# Fitting a minibinder to a bacterial peptidylprolyl isomerase

The surface that this binder covered on its target, a bacterial peptidylprolyl isomerase, was made mostly of loops, with a little helix and strand. It mixed leucines and a phenylalanine with a histidine, an arginine and exposed backbone. The 68-residue minibinder met it mainly through its first and third helices. All structures and binding effects here were computed, with none measured.

Target sequence: MLLQLPLIQLETSKGSLDLVLFEDELPNTTACLLNLVEQGFFNGTRFGGPSPDLRLNFGRDIQGMGAGFHIPLEFPRKLSYDAPGMLGLAGTGEDNGSEFFLSREALPHLDGLLPLVGRTVRGLAVLAQLESGDTLKSAMVLQKRGHAYDFYQEITKNTRVALSRT

Starting binder: SMPPYPLSEEDRRELRRAIQENYDELREALREDDEDFVRRLARQYGIDVDEEEKFQYIYQIAEDILLN

Modelled complex:
């Protein structure tokens, strides 16, 4: 049976983006992102990062805090940052599970070094207009498969955030 | 942006390990522009960085990943 890939929508201050997620290649990172979207983690956050001409980061709060957990890095062989609109996991550190980025041009130097979890399928013009400091108003799941999306994670030592997540 | 240098699969794997295992020290070295530290670390992981073009490409990658 051919299964459709998960699709999420980011509603930004400049318009909407639709992203497809590569669940078959990155099942754990996909499940992590889908859970964060459904929990509303990204709602009201802002795009940022030090190189906004090359890529825009999201998934950290105004104080630079992530969601408080680490996920293992997944590196399928056939995916490349060969175009704008590629969705990657931005962090490799201890609290990496919520930080993602959208490429604004080809970034092949990142191949095999940051997990490539998806790509933009609608809204590249919106991405071209986004700037650091623009708002990610909300994220929502447009479609996903009919199975449970449990994922492996390691809670970080700064886990007082976990009490607020109950 | 710097032109691509075709890193081998082994180099990518070892660079990934170096970044993961030395996150804090490498991040500090990059903030201080300590090229000697980065060269030593790459060589410690078996990555040949005698060619300057290859080293500068690796340095840029590390910056893109760690100073983000």
């Amino acid at each position: 049976m051919l299964l459709q890939l998960p699709l999420i929508q980011l509603e930004t201050s400049k318009g909407s983006l639709d992203l497809v997620l590569f669940e078959d290649e990155l099942p754990n990172t996909t499940a992590c992102l889908l859970n964060l979207v459904e929990q509303g983690f990204f709602n009201g956050t802002r795009f940022g990062g030090p190189s906004p001409d090359l890529r825009l980061n999201f998934g950290r709060d105004i104080q630079g805090m992530g969601a408080g957990f680490h996920i293992p890095l997944e590196f399928p062989r056939k995916l490349s940052y060969d175009a704008p609109g590629m969705l990657g996991l931005a962090g490799t550190g201890e609290d990496n599970g919520s930080e993602f980025f959208l490429s604004r041009e080809a970034l092949p130097h990142l191949d095999g070094l940051l997990p490539l979890v998806g790509r933009t399928v609608r809204g590249l013009a919106v991405l071209a207009q986004l700037e650091s400091g623009d708002t990610l108003k909300s994220a929502m799941v447009l479609q996903k498969r009919g199975h449970a999306y449990d994922f492996y994670q390691e809670i970080t030592k700064n886990t007082r955030v976990a009490l607020s997540r109950t | 942006s710097m032109p691509p240098y075709p890193l081998s699969e082994e180099d990518r794997r070892e660079l990934r390990r170096a970044i993961q295992e030395n996150y804090d020290e490498l991040r500090e070295a990059l903030r201080e522009d300590d090229e000697d530290f980065v060269r030593r670390l790459a060589r410690q992981y078996g990555i040949d960085v005698d060619e300057e073009e290859k080293f500068q490409y690796i340095y840029q990658i590390a910056e893109d990943i760690l100073l983000n």

Each mutant was built on the working design, the best one so far, and compared with it.

## Where helices 1 and 3 meet the target

The binder change R16Y, in helix 1, reduced predicted binding. The arginine had rested against target F75 and hydrogen-bonded to the backbone of target G112, whereas the mutant could not be placed reliably. A rigid ring probably cannot reproduce arginine's pairing of a flexible stem with a polar tip. R16 stayed.

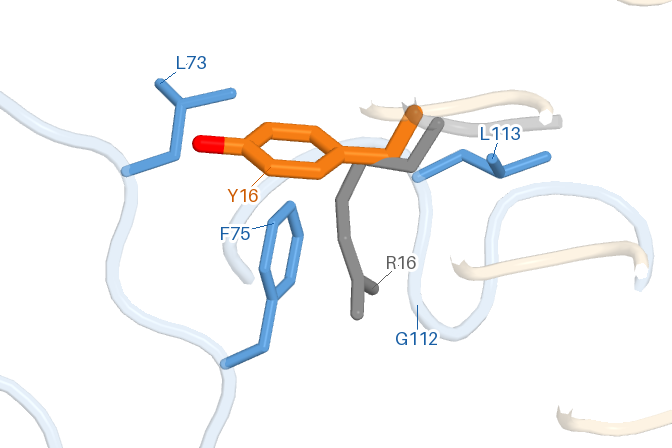
Binder change R16Y near target L73, F75, G112 and L113, with the old side chain gray, the new one orange and target residues blue. The close-ups each come from a single predicted structure, whose polar contacts are dashed; the description keeps to bonds found in a majority of the models.

I65Y, in helix 3, was disfavored by the calculation. Isoleucine had nestled against target L113 and L114, and with tyrosine the binder's position became uncertain. This greasy patch may have been too tight for a larger ring with a hydroxyl, and the isoleucine was kept.

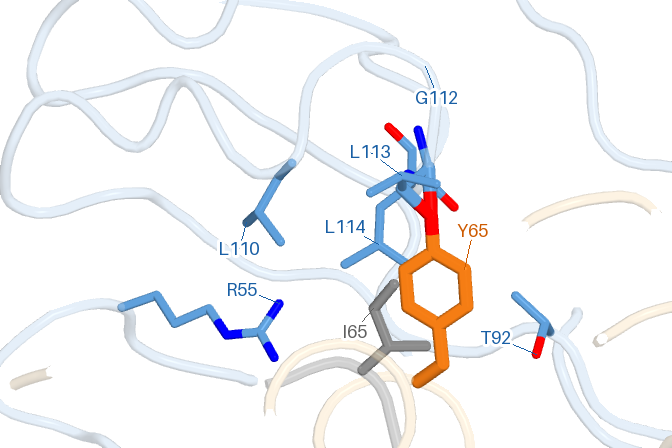
Binder change I65Y among target R55, T92, L110, L113 and L114.

With L67A, near the end of helix 3, predicted binding was essentially unchanged. Both leucine and alanine only grazed target P50, so trimming the side chain gave up little. The change was not adopted.

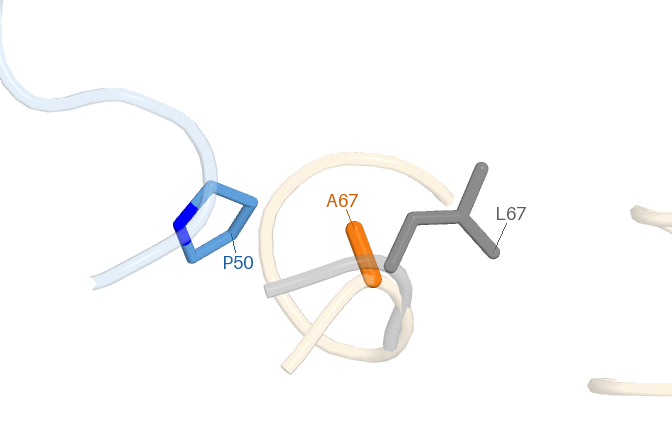
Binder change L67A beside target P50.

I19R, in helix 1, made computed binding go up. Isoleucine had only brushed target T92, but arginine reached the backbone of target L113 and formed a hydrogen bond. The binder also shifted, and its Q20 lost contact with target L73. Anchoring a long polar side chain to exposed backbone plausibly outweighed that loss. This mutant became the working design.

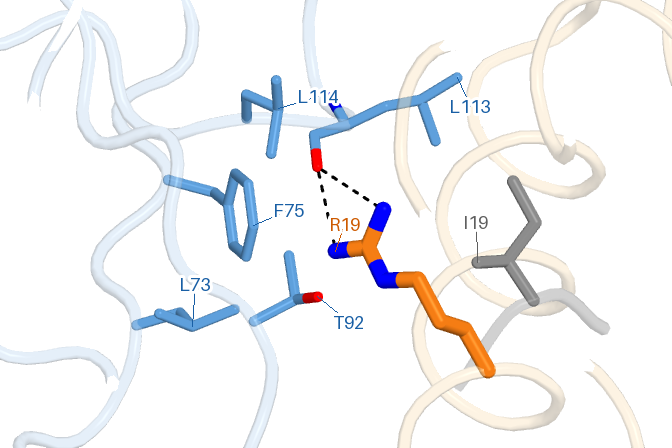
Binder change I19R with target L73, F75, T92, L113 and L114.

I61T, in helix 3, made the binder much less likely to bind, by the model. Isoleucine had lain against target H109 and L113, and the mutant had no dependable placement. The smaller, more polar threonine may have removed packing that this particular design relied on. The mutant was set aside.

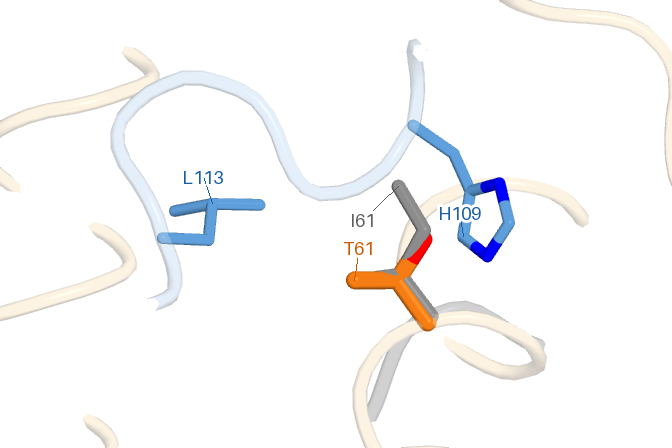
Binder change I61T, overlaid on the earlier design's pose, near target H109 and L113.

## The rim and the target's T92 loop

The next mutant combined D24W in helix 1, Q44M in helix 2 and L67Y in helix 3, and it was strongly disfavored by the calculation. The original residues had made only glancing contact: D24 with target R160, Q44 with target V161 and L163, and L67 with target P50. No clear binding arrangement emerged for the mutant. Such light contacts did not explain the drop, and no single change could be blamed. All three were discarded.

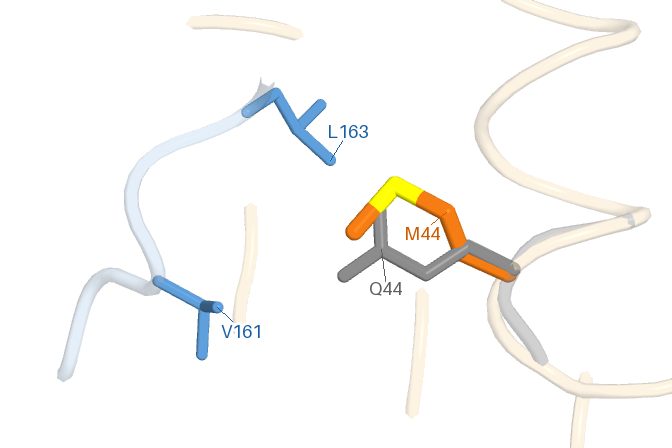
Binder change Q44M, overlaid on the earlier design's pose, near target V161 and L163.

Y23H in helix 1, together with I61T and A62L in helix 3, greatly improved predicted binding. Histidine kept tyrosine's packing against target T92 and G93 while adding hydrogen bonds to T92 and the G93 backbone. Binder T61 still touched target H109 but no longer L113, and position 62 had no lasting target contact before or after. Elsewhere, binder D64 gained packing against target H109, and binder L66 against target T92.

A compact ring that can hydrogen-bond seems well suited to this polar loop, though the gain could not be assigned to histidine alone. I61T had been costly by itself, so its effect evidently depended on its companions, or was outweighed by them. All three changes entered the working design.

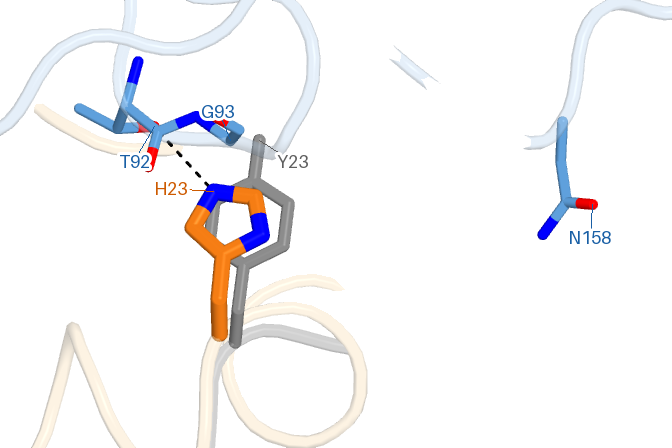
Binder change Y23H with target T92, G93 and N158.

Computed binding went down with L66I in helix 3. Leucine had leaned on target T92, which isoleucine scarcely reached. The two are equal in size, so the loss probably reflected shape, with isoleucine branching closer to the backbone. Leucine remained.

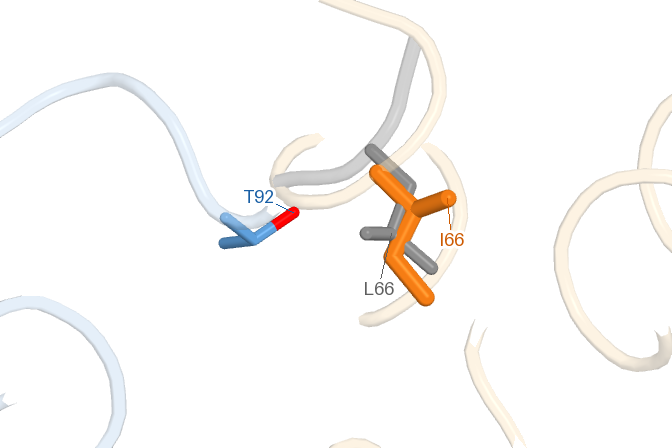
Binder change L66I beside target T92.

## Around target R55, F75 and L113

The D64T mutant, altered in helix 3, was expected to be a much weaker binder. Aspartate had formed a salt bridge with target R55 and a hydrogen bond to it involving backbone, while also packing against and hydrogen-bonding to target H109. With threonine, the model found no convincing placement. A neutral side chain cannot make that salt bridge, which likely contributed. D64 was retained.

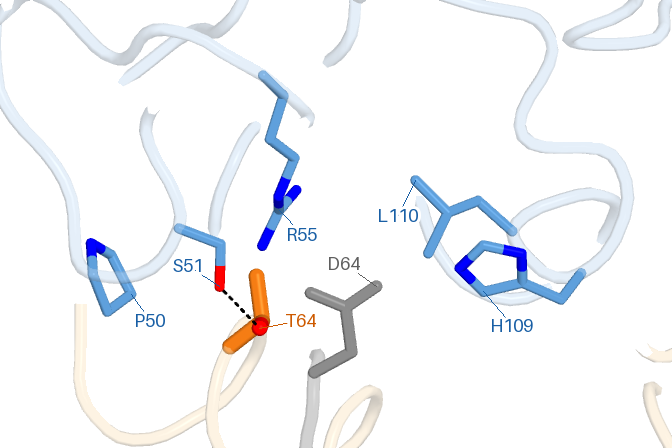
Binder change D64T with target P50, S51, R55, H109 and L110.

Combining R16F in helix 1 with Y57Q and L66F in helix 3 sharply reduced predicted binding. Binder F16 packed against target L73 and F75 but lacked the hydrogen bond to target G112. Q57 lost tyrosine's contact with target H109, and F66 only skimmed target T92.

Other contacts disappeared too: binder M2 with target H109, binder I65 with target L110, and the salt bridge from binder D64 to target R55. The damage could not be divided among the changes, although it agreed with the earlier result for a ring at position 16. None was carried forward.

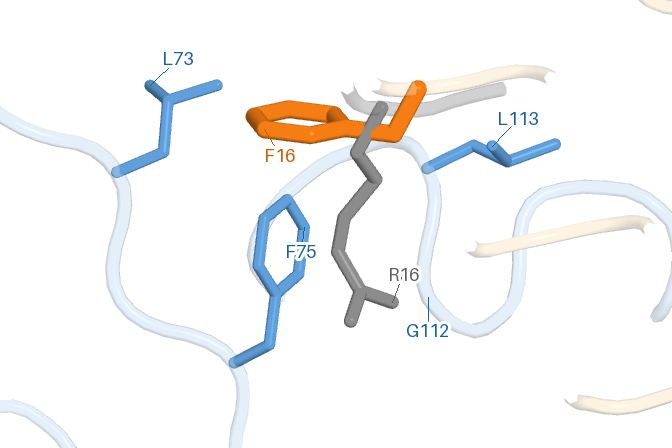
Binder change R16F near target L73, F75, G112 and L113.

R12I, in helix 1, was favored by the calculation. In the working design, arginine had rested on target D111, whereas isoleucine settled against target G112 and L113. A compact hydrophobic side chain probably made better use of that exposed leucine. R12I joined the working design.

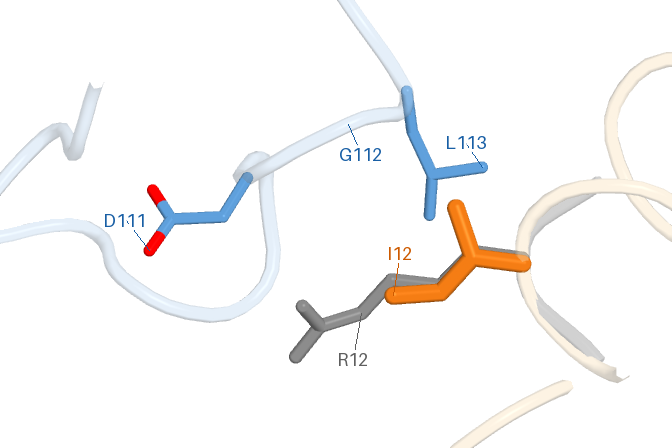
Binder change R12I with target D111, G112 and L113.

## The flank of target H109

M2I, in the binder's N-terminal loop, left predicted binding about the same. Methionine had touched target H109, and isoleucine made no persistent target contact. That touch from the tail apparently mattered little, and the working design kept M2.

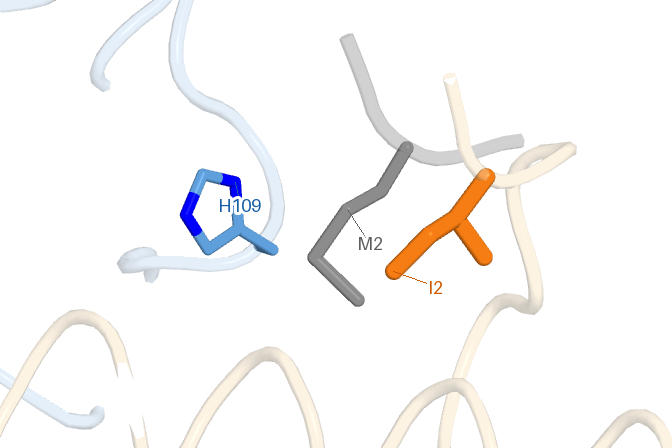
Binder change M2I near target H109.

A mutant carrying M2I, N22F in helix 1 and Y57H in helix 3 was far less likely to bind, by the model. Binder M2 and Y57 had both lain against target H109, while N22 had no regular contact. The mutant's placement was unreliable. Since M2I alone had been neutral, the cause presumably lay in the other changes or the combination. The set was dropped.

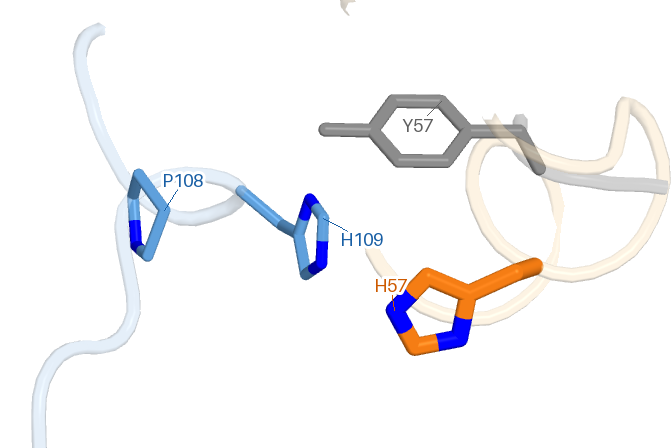
Binder change Y57H near target P108 and H109.

Computed binding went far down with D50S, in a binder loop, plus Y57H and Q60L in helix 3. Of the original residues, only Y57 had consistently touched the target, at H109, and the mutant had no well-defined position. Both of the last two mutants contained Y57H, but neither had isolated it. The working design stood.

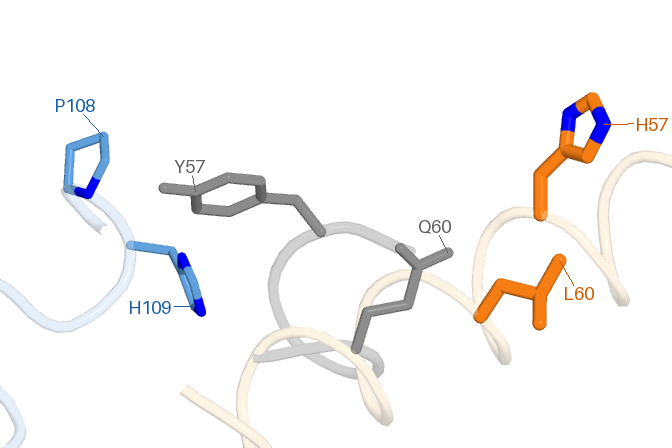
Binder changes Y57H and Q60L, overlaid on the earlier design's pose, near target P108 and H109.

## The edges of the footprint and the binder's body

L67H was strongly disfavored by the calculation. Histidine, like leucine, made only faint contact with target P50, so the contacts did not explain the result. Alanine had been tolerated here in an earlier design, while both mutants with a ring at this position had fared poorly. L67 stayed.

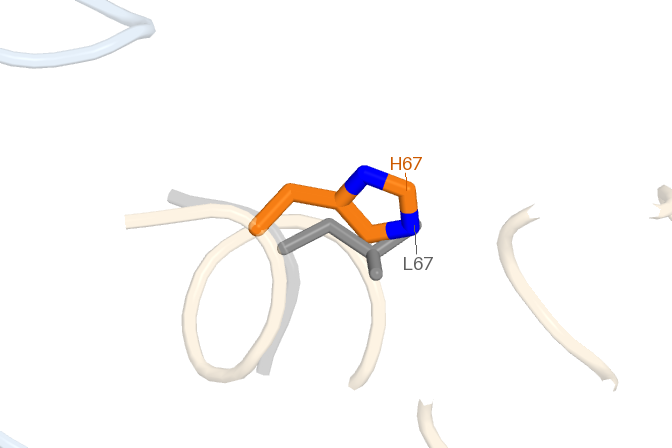
Binder change L67H, with no target residue close enough to be drawn.

Predicted binding hardly moved with P4R in the N-terminal loop. Proline had had no stable contact, and arginine reached over to lie on target P108. An extra contact at the edge brought no evident benefit, and the change was left out.

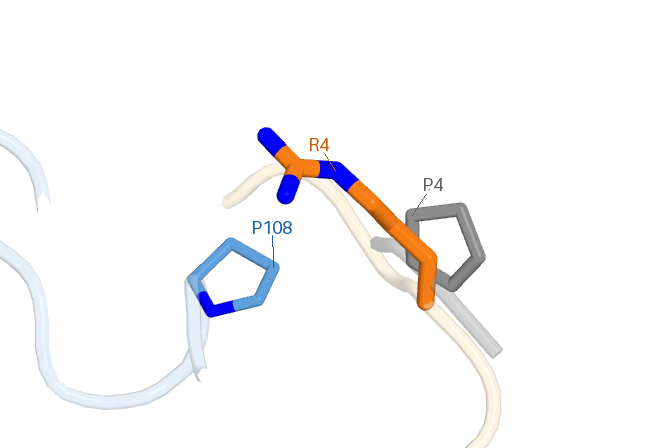
Binder change P4R beside target P108.

With L66W, the binder was expected to be much weaker. Leucine by now only grazed target T92, and tryptophan did no more. Binder R19 gained packing on target L113, but binder I12 lost its own, and binder H23 lost its hydrogen bond to target T92. The bulky ring may have disturbed how helix 1 sat. Leucine was again retained.

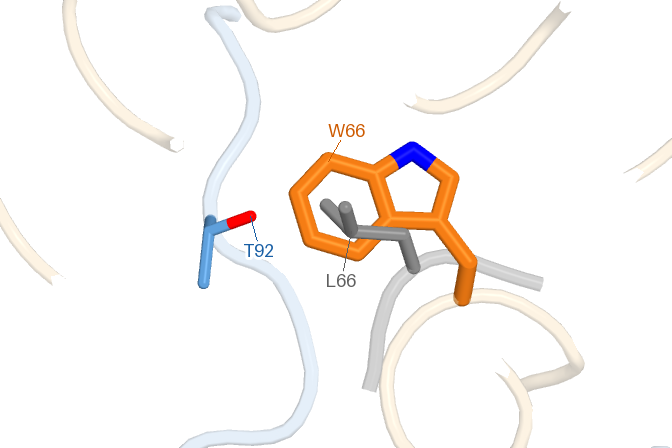
Binder change L66W beside target T92.

L41V, in helix 2, had no appreciable effect on predicted binding. Neither residue made sustained contact with the target, and the binder seemed to tolerate the smaller side chain. It was not taken up.

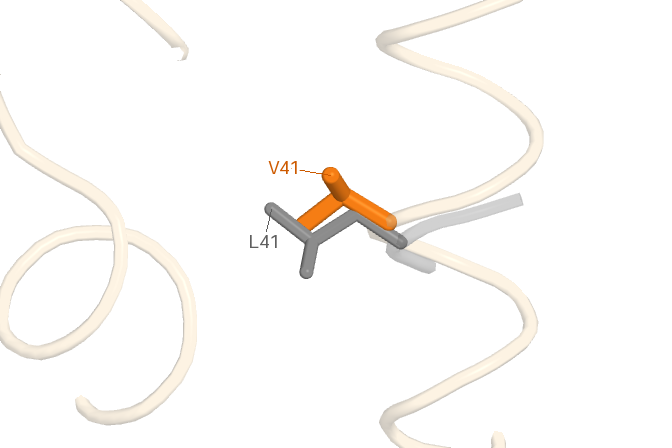
Binder change L41V, with no target residue close enough to be drawn.

Y57H on its own left computed binding roughly unchanged. Histidine packed against target H109 as tyrosine had, suggesting that either ring could serve. The large drops in the earlier Y57H mutants therefore appeared to require the accompanying changes. The working design kept Y57.

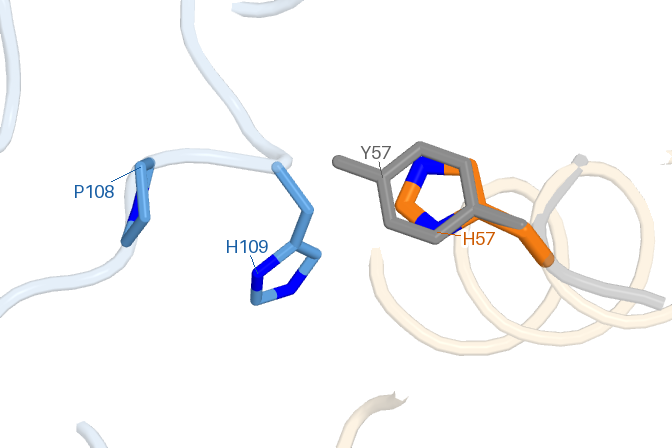
Binder change Y57H alongside target P108 and H109.

## The complete interface

The best design carried R12I, I19R, Y23H, I61T and A62L. It was expected to be a much stronger binder than the starting sequence, and its interface was modelled with confidence.

Final binder: SMPPYPLSEEDIRELRRARQENHDELREALREDDEDFVRRLARQYGIDVDEEEKFQYIYQTLEDILLN

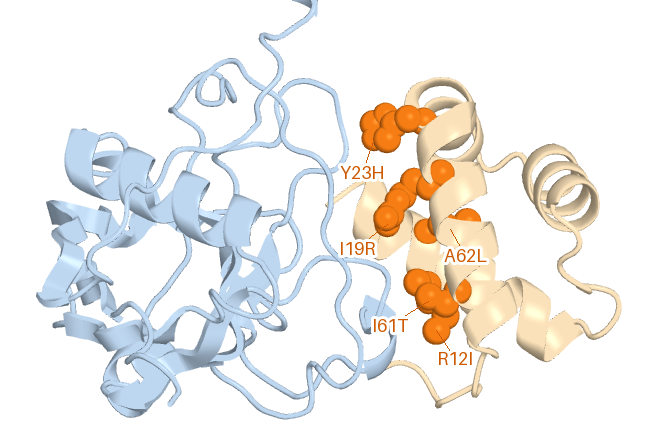
The final complex, with the target pale blue, the binder pale orange and side chains that differ from the start as orange spheres.

## What this target wants from a binder

Along helix 1, the predictions favored a compact hydrophobic residue at position 12 against target L113, and arginines at 16 and 19 to reach the backbone of target G112 and L113. Histidine at 23 complemented the target's T92 and G93 loop, though it was only tested alongside I61T and A62L.

Along helix 3, they favored aspartate at 64 to engage target R55 and H109, and isoleucine at 65 against target L110, L113 and L114. Leucine was preferred at 66, and either tyrosine or histidine suited 57, against target H109. Threonine at 61 also touched that histidine, but was favored only with its companion changes. Binder N68, never varied, finished the interface at target P50, S51 and R55.

The predictions argued against aromatic rings at binder positions 16, 65, 66 and 67, and against trading the charge at 64 for threonine. Gaining or losing a contact in the N-terminal tail made little computed difference. Overall, they favored modestly sized hydrophobic side chains on the target's leucines, and polar groups placed to meet its exposed backbone and R55.